# A helical minibinder against a DUF3558 protein

How does a binder grip a surface that water already suits well? This site on the DUF3558 domain-containing protein from Amycolatopsis offers polar strands, charged loops and scattered hydrophobic patches. Burying polar groups costs hydration, which new contacts must repay.

Target sequence: MLAPKVSQPLTNTAPYVTDPCSALPISEIEKVGGKVKGTSIAESIVGKSCQWTFDGSTGNVSGGFYAGNKRGLNSLYLENQAGRLSTFQPHAPVEGYPAVVYSAGDEGAGSCALAVGVRDDLTYTVNTQLRTGNPALADPCKMAEQIAAAEITRLKAAS

Starting two-helix binder: QSSRRRDDDDDFLDFLIFIINFLQQFRLALLIFLDEFQENEDDDDDDDDTILIDFLRLTYRFLYRIMSLLTRFLEDFLRDR

All structures and binding changes here are computed, not measured. Each variant is built from and compared with the reference, the best design so far. Mutated residues belong to the binder, and their contact partners to the target.

## Along the first helix

What happens with I32F and E36Q? Ile32 packs against Asn69 and Ser75, while Glu36 grazes Arg71.

Result: A large predicted loss, with no reliable pose. The phenylalanine ring may be too bulky here.

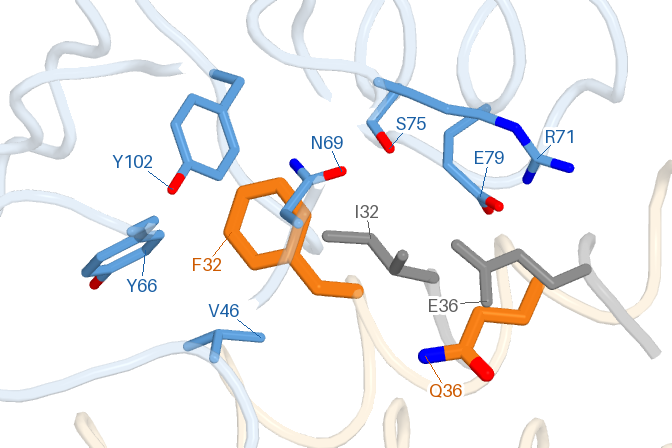
I32F and E36Q near target Asn69, Arg71 and Ser75, with old side chains gray, new ones orange and target residues blue. Only one of the repeated predictions is pictured each time, with dashes for its possible hydrogen bonds; only those that persist from model to model count as bonds in the text.

How about I17V with E39F? Ile17 rests on Gly59 and Asn60, and Glu39 forms a salt bridge with Arg71.

Result: Predicted binding is sharply reduced, and placement is uncertain. Thinner packing or the missing charge could be responsible.

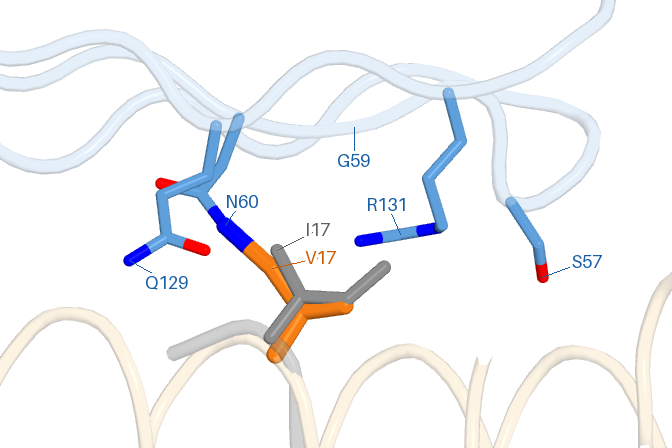
I17V beside target Gly59 and Asn60.

What do D14S and A29V do? Asp14 pairs with Lys37, packs on Thr53 and hydrogen-bonds to Ser57; Ala29 sits against Ile45 and Val46.

Result: The pair is predicted to be very harmful, leaving no dependable pose. Serine cannot form the salt bridge, and valine may crowd alanine's spot.

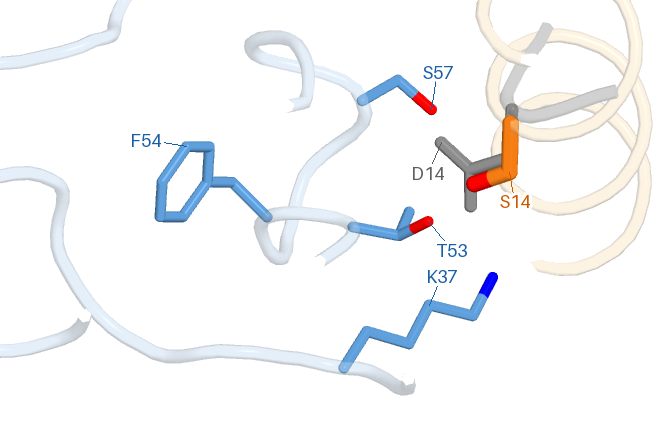
D14S, overlaid on the reference pose, near target Lys37 and Ser57.

## The flanking loops

Next, what of Q25Y, R27T, A29M and M67Y? Gln25 hydrogen-bonds to Ser49, Ser62 and Tyr66, and Ala29 meets Ile45 and Val46. Arg27 contacts Ala104 and pairs with Glu107, which Met67 also touches.

Result: Predicted binding is greatly reduced, with no settled pose. Three side chains grow, so crowding is plausible.

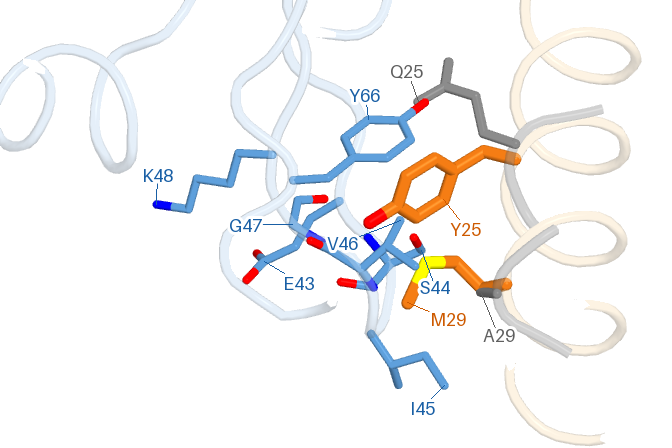
Q25Y and A29M, overlaid on the reference pose, near target Ile45, Val46 and Tyr66.

How do D10N, D14N, I32Q and L74S fare? Both aspartates hydrogen-bond to Ser57, and Asp14 also pairs with Lys37. Ile32 touches Asn69 and Ser75; Leu74 touches Arg131.

Result: A large predicted loss, without a credible pose. Two charges and two hydrophobic side chains disappear together, obscuring the cause.

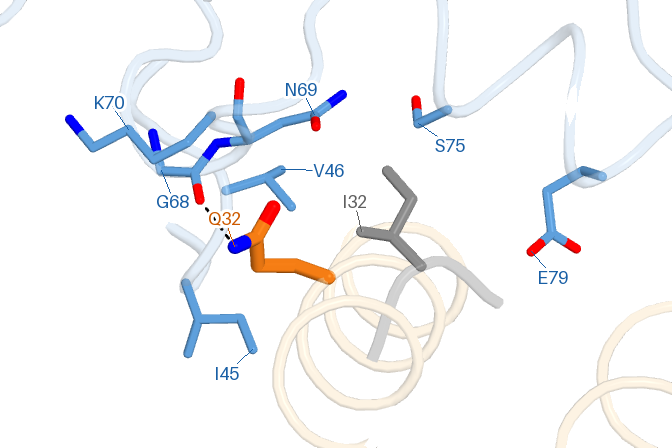
I32Q near target Asn69 and Ser75.

What about R27Q, L31K, Y64R and R81N? Arg27 pairs with Glu107, Leu31 packs on Glu79 and Arg84, Tyr64 lies against Gly105 and Asp106, and Arg81 skims Gly56 and Ser57.

Result: These are predicted to be strongly deleterious, and the pose is unresolved. The new positive charges might be repelled by target Arg84.

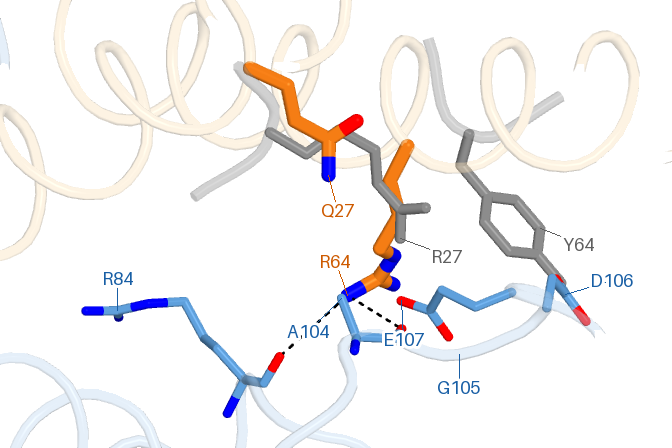
Y64R and R27Q beside target Arg84 and the Ala104–Glu107 loop.

What follows from D14G and E39L? Asp14 and Glu39 pair with Lys37 and Arg71, respectively.

Result: Predicted binding is heavily reduced, with no trustworthy pose. Neither salt bridge can form, and glycine may also loosen the helix.

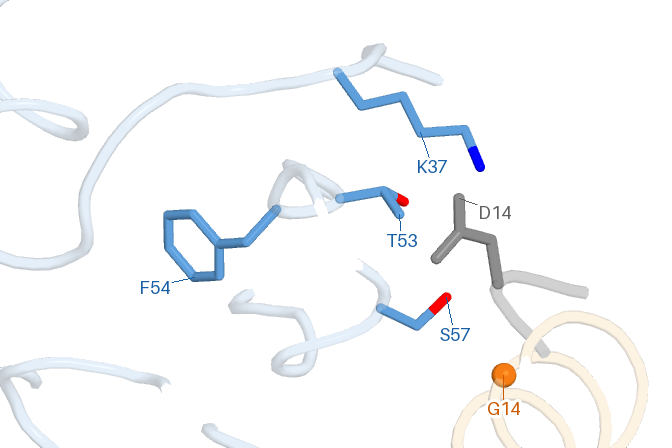
D14G near target Lys37, Thr53 and Ser57.

## The strand surface and its rim

How do F18D, Q24A, D35V and E75R compare? Phe18 covers Ala42 and Gln51, while Gln24 hydrogen-bonds to Ser111, Asn127 and Gln129. Asp35 pairs with Arg84 close to like-charged Glu79, and Glu75 brushes Arg131.

Result: A predicted loss. Asp18 hydrogen-bonds to Gln51 and Val35 packs on Ser75, Leu78 and Glu79, but Ala24 and Arg75 find no lasting partner. Losing the Gln24 network may outweigh the additions.

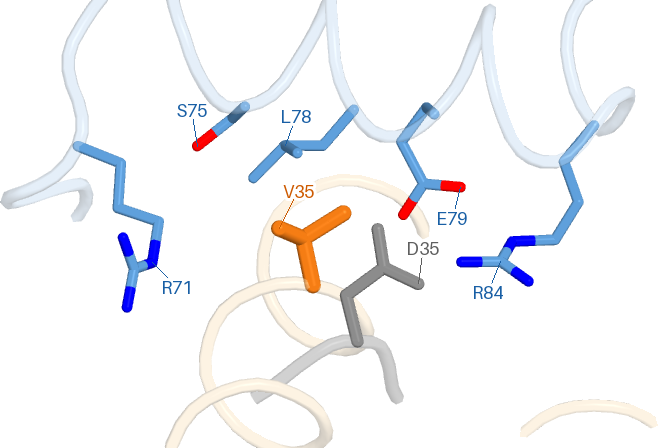
D35V near target Ser75, Leu78, Glu79 and Arg84.

And D14L with L28I? Asp14 engages Lys37, Thr53 and Ser57; Leu28 packs against Tyr66 and Tyr102.

Result: A large predicted loss, with no convincing pose. Leucine cannot replace aspartate's polar bonds, and isoleucine may fit the tyrosines poorly.

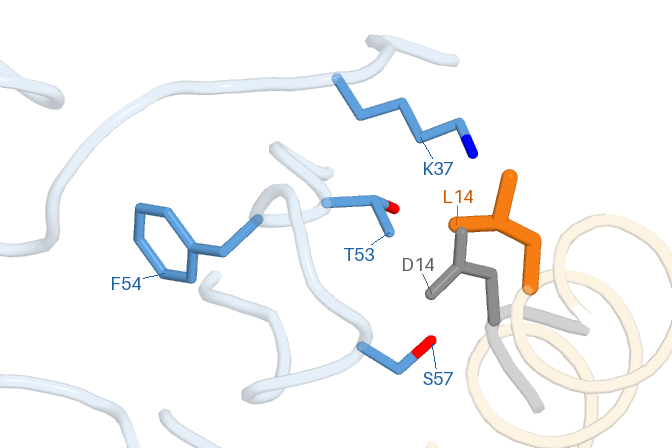
D14L beside target Lys37, Thr53 and Ser57.

What comes of N21P, R27H, E39A and E75K? Asn21 hydrogen-bonds to Asn60, Ser62 and the Asn127 backbone. Arg27 pairs with Glu107, Glu39 pairs with Arg71, and Glu75 grazes Arg131.

Result: Predicted binding is reduced. Lys75 reaches Asp106 and Ser111, but Pro21 only packs on Gln51 and Ser62, His27 only on Ala104, and Ala39 has no stable contact. The forfeited polar bonds probably dominate.

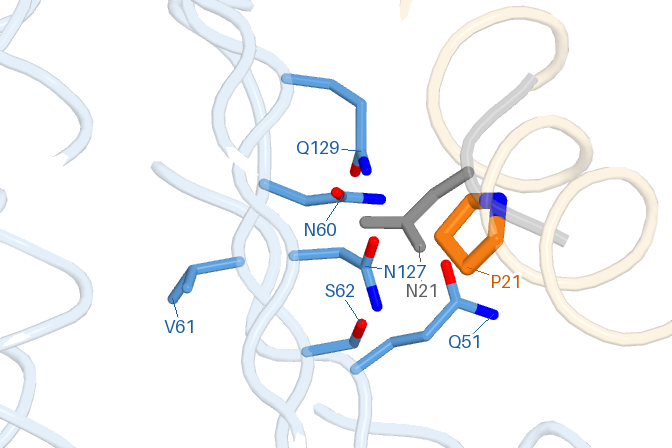
N21P among target Gln51, Asn60, Ser62 and Asn127.

What would F18Q and E36W do? Phe18 lies over Ala42 and Gln51; Glu36 hardly reaches Arg71.

Result: Predicted binding is essentially unchanged, so the reference stays. Gln18 hydrogen-bonds with Gln51 and Thr53, perhaps offsetting the lost ring, while Trp36 makes no persistent contact.

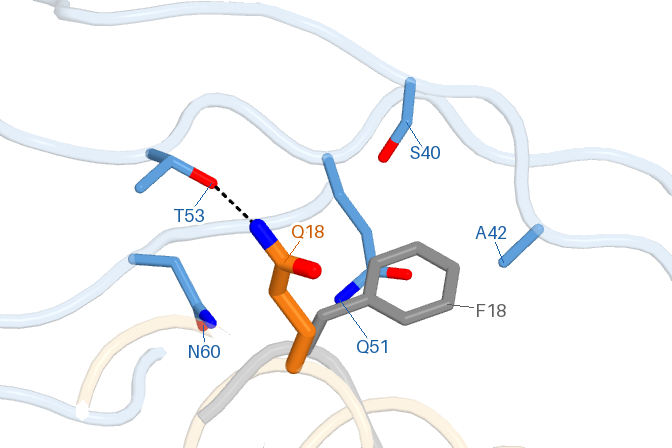
F18Q near target Ala42, Gln51 and Thr53.

How do N21Y, I32S, E39W and L74W turn out? Asn21 bonds to Asn60, Ser62 and Asn127, and Glu39 to Arg71. Ile32 packs on Asn69 and Ser75, and Leu74 on Arg131.

Result: They are predicted to be very harmful, yielding no reliable pose. Tyrosine may be too large for asparagine's polar niche.

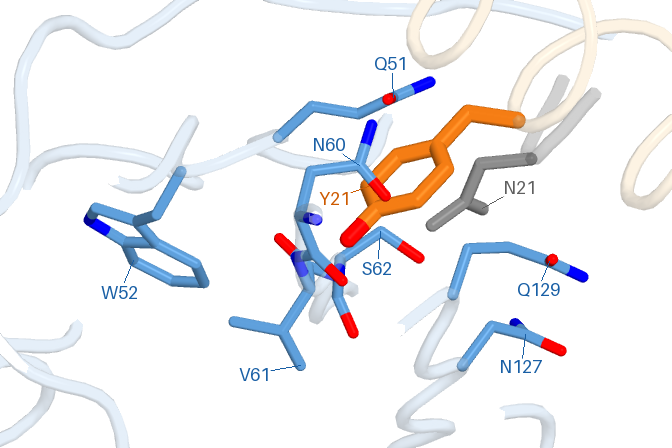
N21Y, overlaid on the reference pose, near target Asn60, Ser62 and Asn127.

What about D14Y and R81A? Asp14 contacts Lys37, Thr53 and Ser57, whereas Arg81 only skims Gly56 and Ser57.

Result: Predicted binding is sharply reduced, and placement is uncertain. Given how little Arg81 touches, losing the aspartate is the likelier cause.

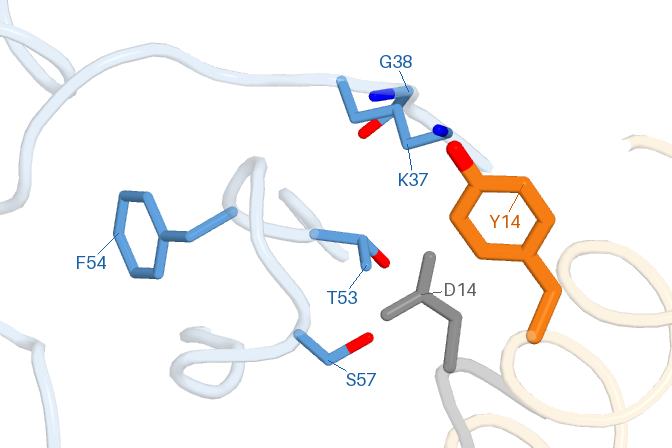
D14Y near target Lys37, Thr53 and Ser57.

## The tyrosine patch, acidic loop and neighboring strands

What happens with L28Y and E75K? Leu28 sits against Tyr66 and Tyr102, and Glu75 brushes Arg131.

Result: Predicted binding is improved, and this variant becomes the reference. Tyr28 keeps both tyrosine contacts, adds Leu76, and hydrogen-bonds to Asn69 and Ser75, apparently suiting a hydrophobic patch with a polar rim. Lys75 pairs with Asp106 and bonds to Ser111. Either mutation could contribute.

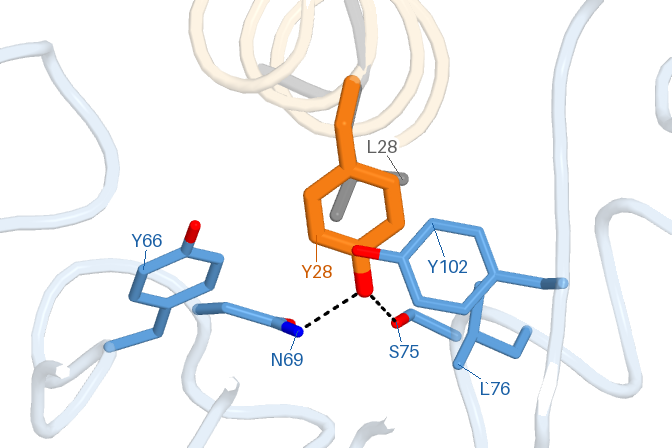
L28Y among target Tyr66, Asn69, Ser75, Leu76 and Tyr102.

How do R27K and S68N fare? Arg27 now only grazes Ala104, Gly105 and Asp106, and Ser68 has no regular partner.

Result: A predicted gain, and both mutations join the reference. Lys27 forms a salt bridge with Glu107, while Asn68 lightly touches Gly105 and Asp106. Lysine may place its charge better in this arrangement.

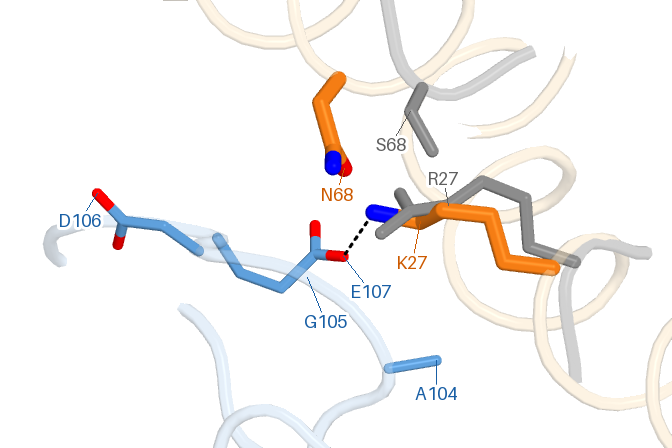
R27K and S68N beside the target's Ala104–Glu107 loop.

What of N21H, Y28M, A29V and R72K? Asn21 bonds to Asn60, Ser62 and Asn127, and Tyr28 fills the tyrosine patch. Ala29 touches Val46, and Arg72 pairs with Asp106.

Result: A large predicted loss, with no dependable pose. Methionine lacks tyrosine's hydroxyl, and histidine or valine could crowd the interface.

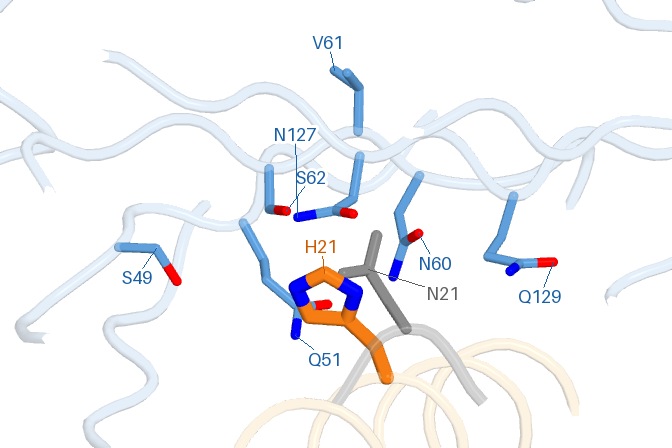
N21H, overlaid on the reference pose, near target Asn60, Ser62 and Asn127.

How about I17L, Q25I, I32V and Q38D? Ile17 packs on Gly59, Asn60 and Arg131, and Ile32 on Val46 and Asn69. Gln25 hydrogen-bonds to Ser49 and Ser62; Gln38 has no consistent contact.

Result: The set is predicted to be beneficial and enters the reference. Leu17 packs on Gly59 and Arg131 and makes a backbone hydrogen bond with Asn60. Val32 keeps its partners, Ile25 touches only lightly, and Asp38 stays free. These contacts do not clearly explain the gain.

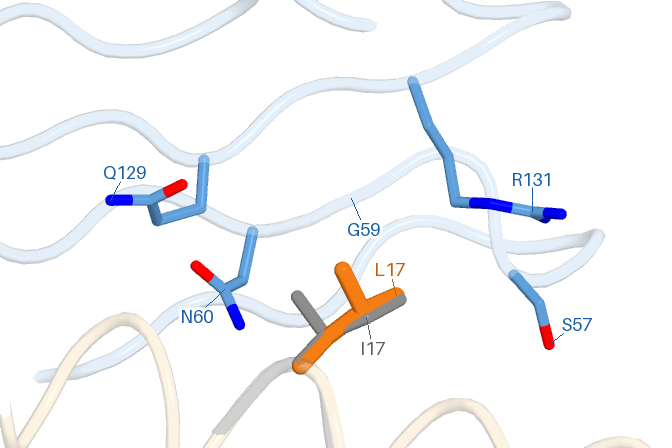
I17L near target Gly59, Asn60 and Arg131.

What do L13A, F18I, F22Y and L78P bring? Leu13 packs on Ser57, and Phe18 on Ala42 and Gln51. Phe22 skims Ala42, Glu43 and Ser44, while Leu78 has a backbone hydrogen bond with Arg131.

Result: Predicted binding is greatly reduced. Tyr22 bonds to the Ile41 backbone and packs on Ala42, but the other replacements make only glancing contact. Binder Asn21 also loses its bonds to Asn60 and Asn127, suggesting a shifted helix.

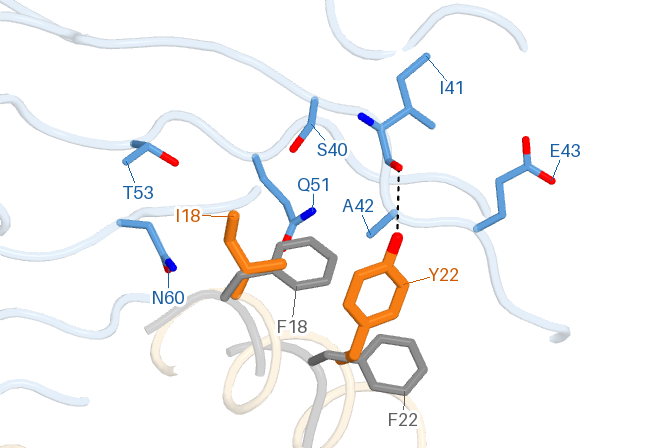
F18I and F22Y near target Ile41, Ala42 and Gln51.

## What this target wants

The best design carries I17L, Q25I, R27K, L28Y, I32V, Q38D, S68N and E75K. Its modelled interface is confident, and its predicted binding is greatly improved over the start.

Final sequence: QSSRRRDDDDDFLDFLLFIINFLQIFKYALLVFLDEFDENEDDDDDDDDTILIDFLRLTYRFLYRIMNLLTRFLKDFLRDR

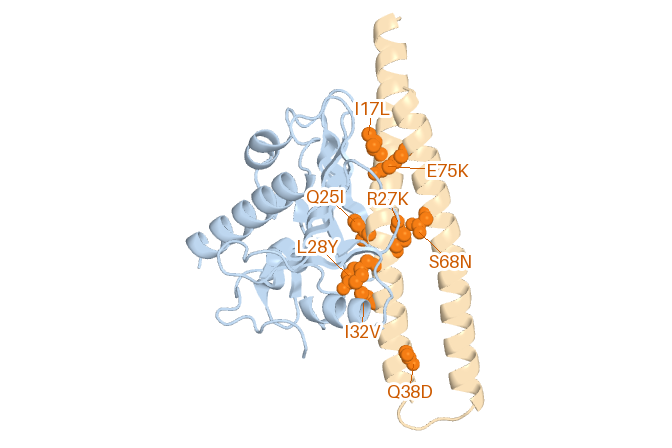
The final complex, with the target pale blue, the binder pale orange and mutated side chains as orange spheres.

Because mutations always come in groups, individual preferences are inferences. The predictions favor keeping binder Asp14 against target Lys37 and Ser57, and binder Glu39 against target Arg71. In the center, they favor binder Asn21 and Gln24, whose amides satisfy the polar strands.

They also favor tyrosine at binder position 28, combining packing with hydrogen bonds, and lysines at 27 and 75 facing the target's acidic loop. Aliphatic side chains suit binder positions 17 and 32, while 18 seems to accept phenylalanine or glutamine.

The changes to avoid, on these predictions, are removing the charge at binder positions 14 or 39, enlarging Ala29, and placing a ring at 21, 25 or 32.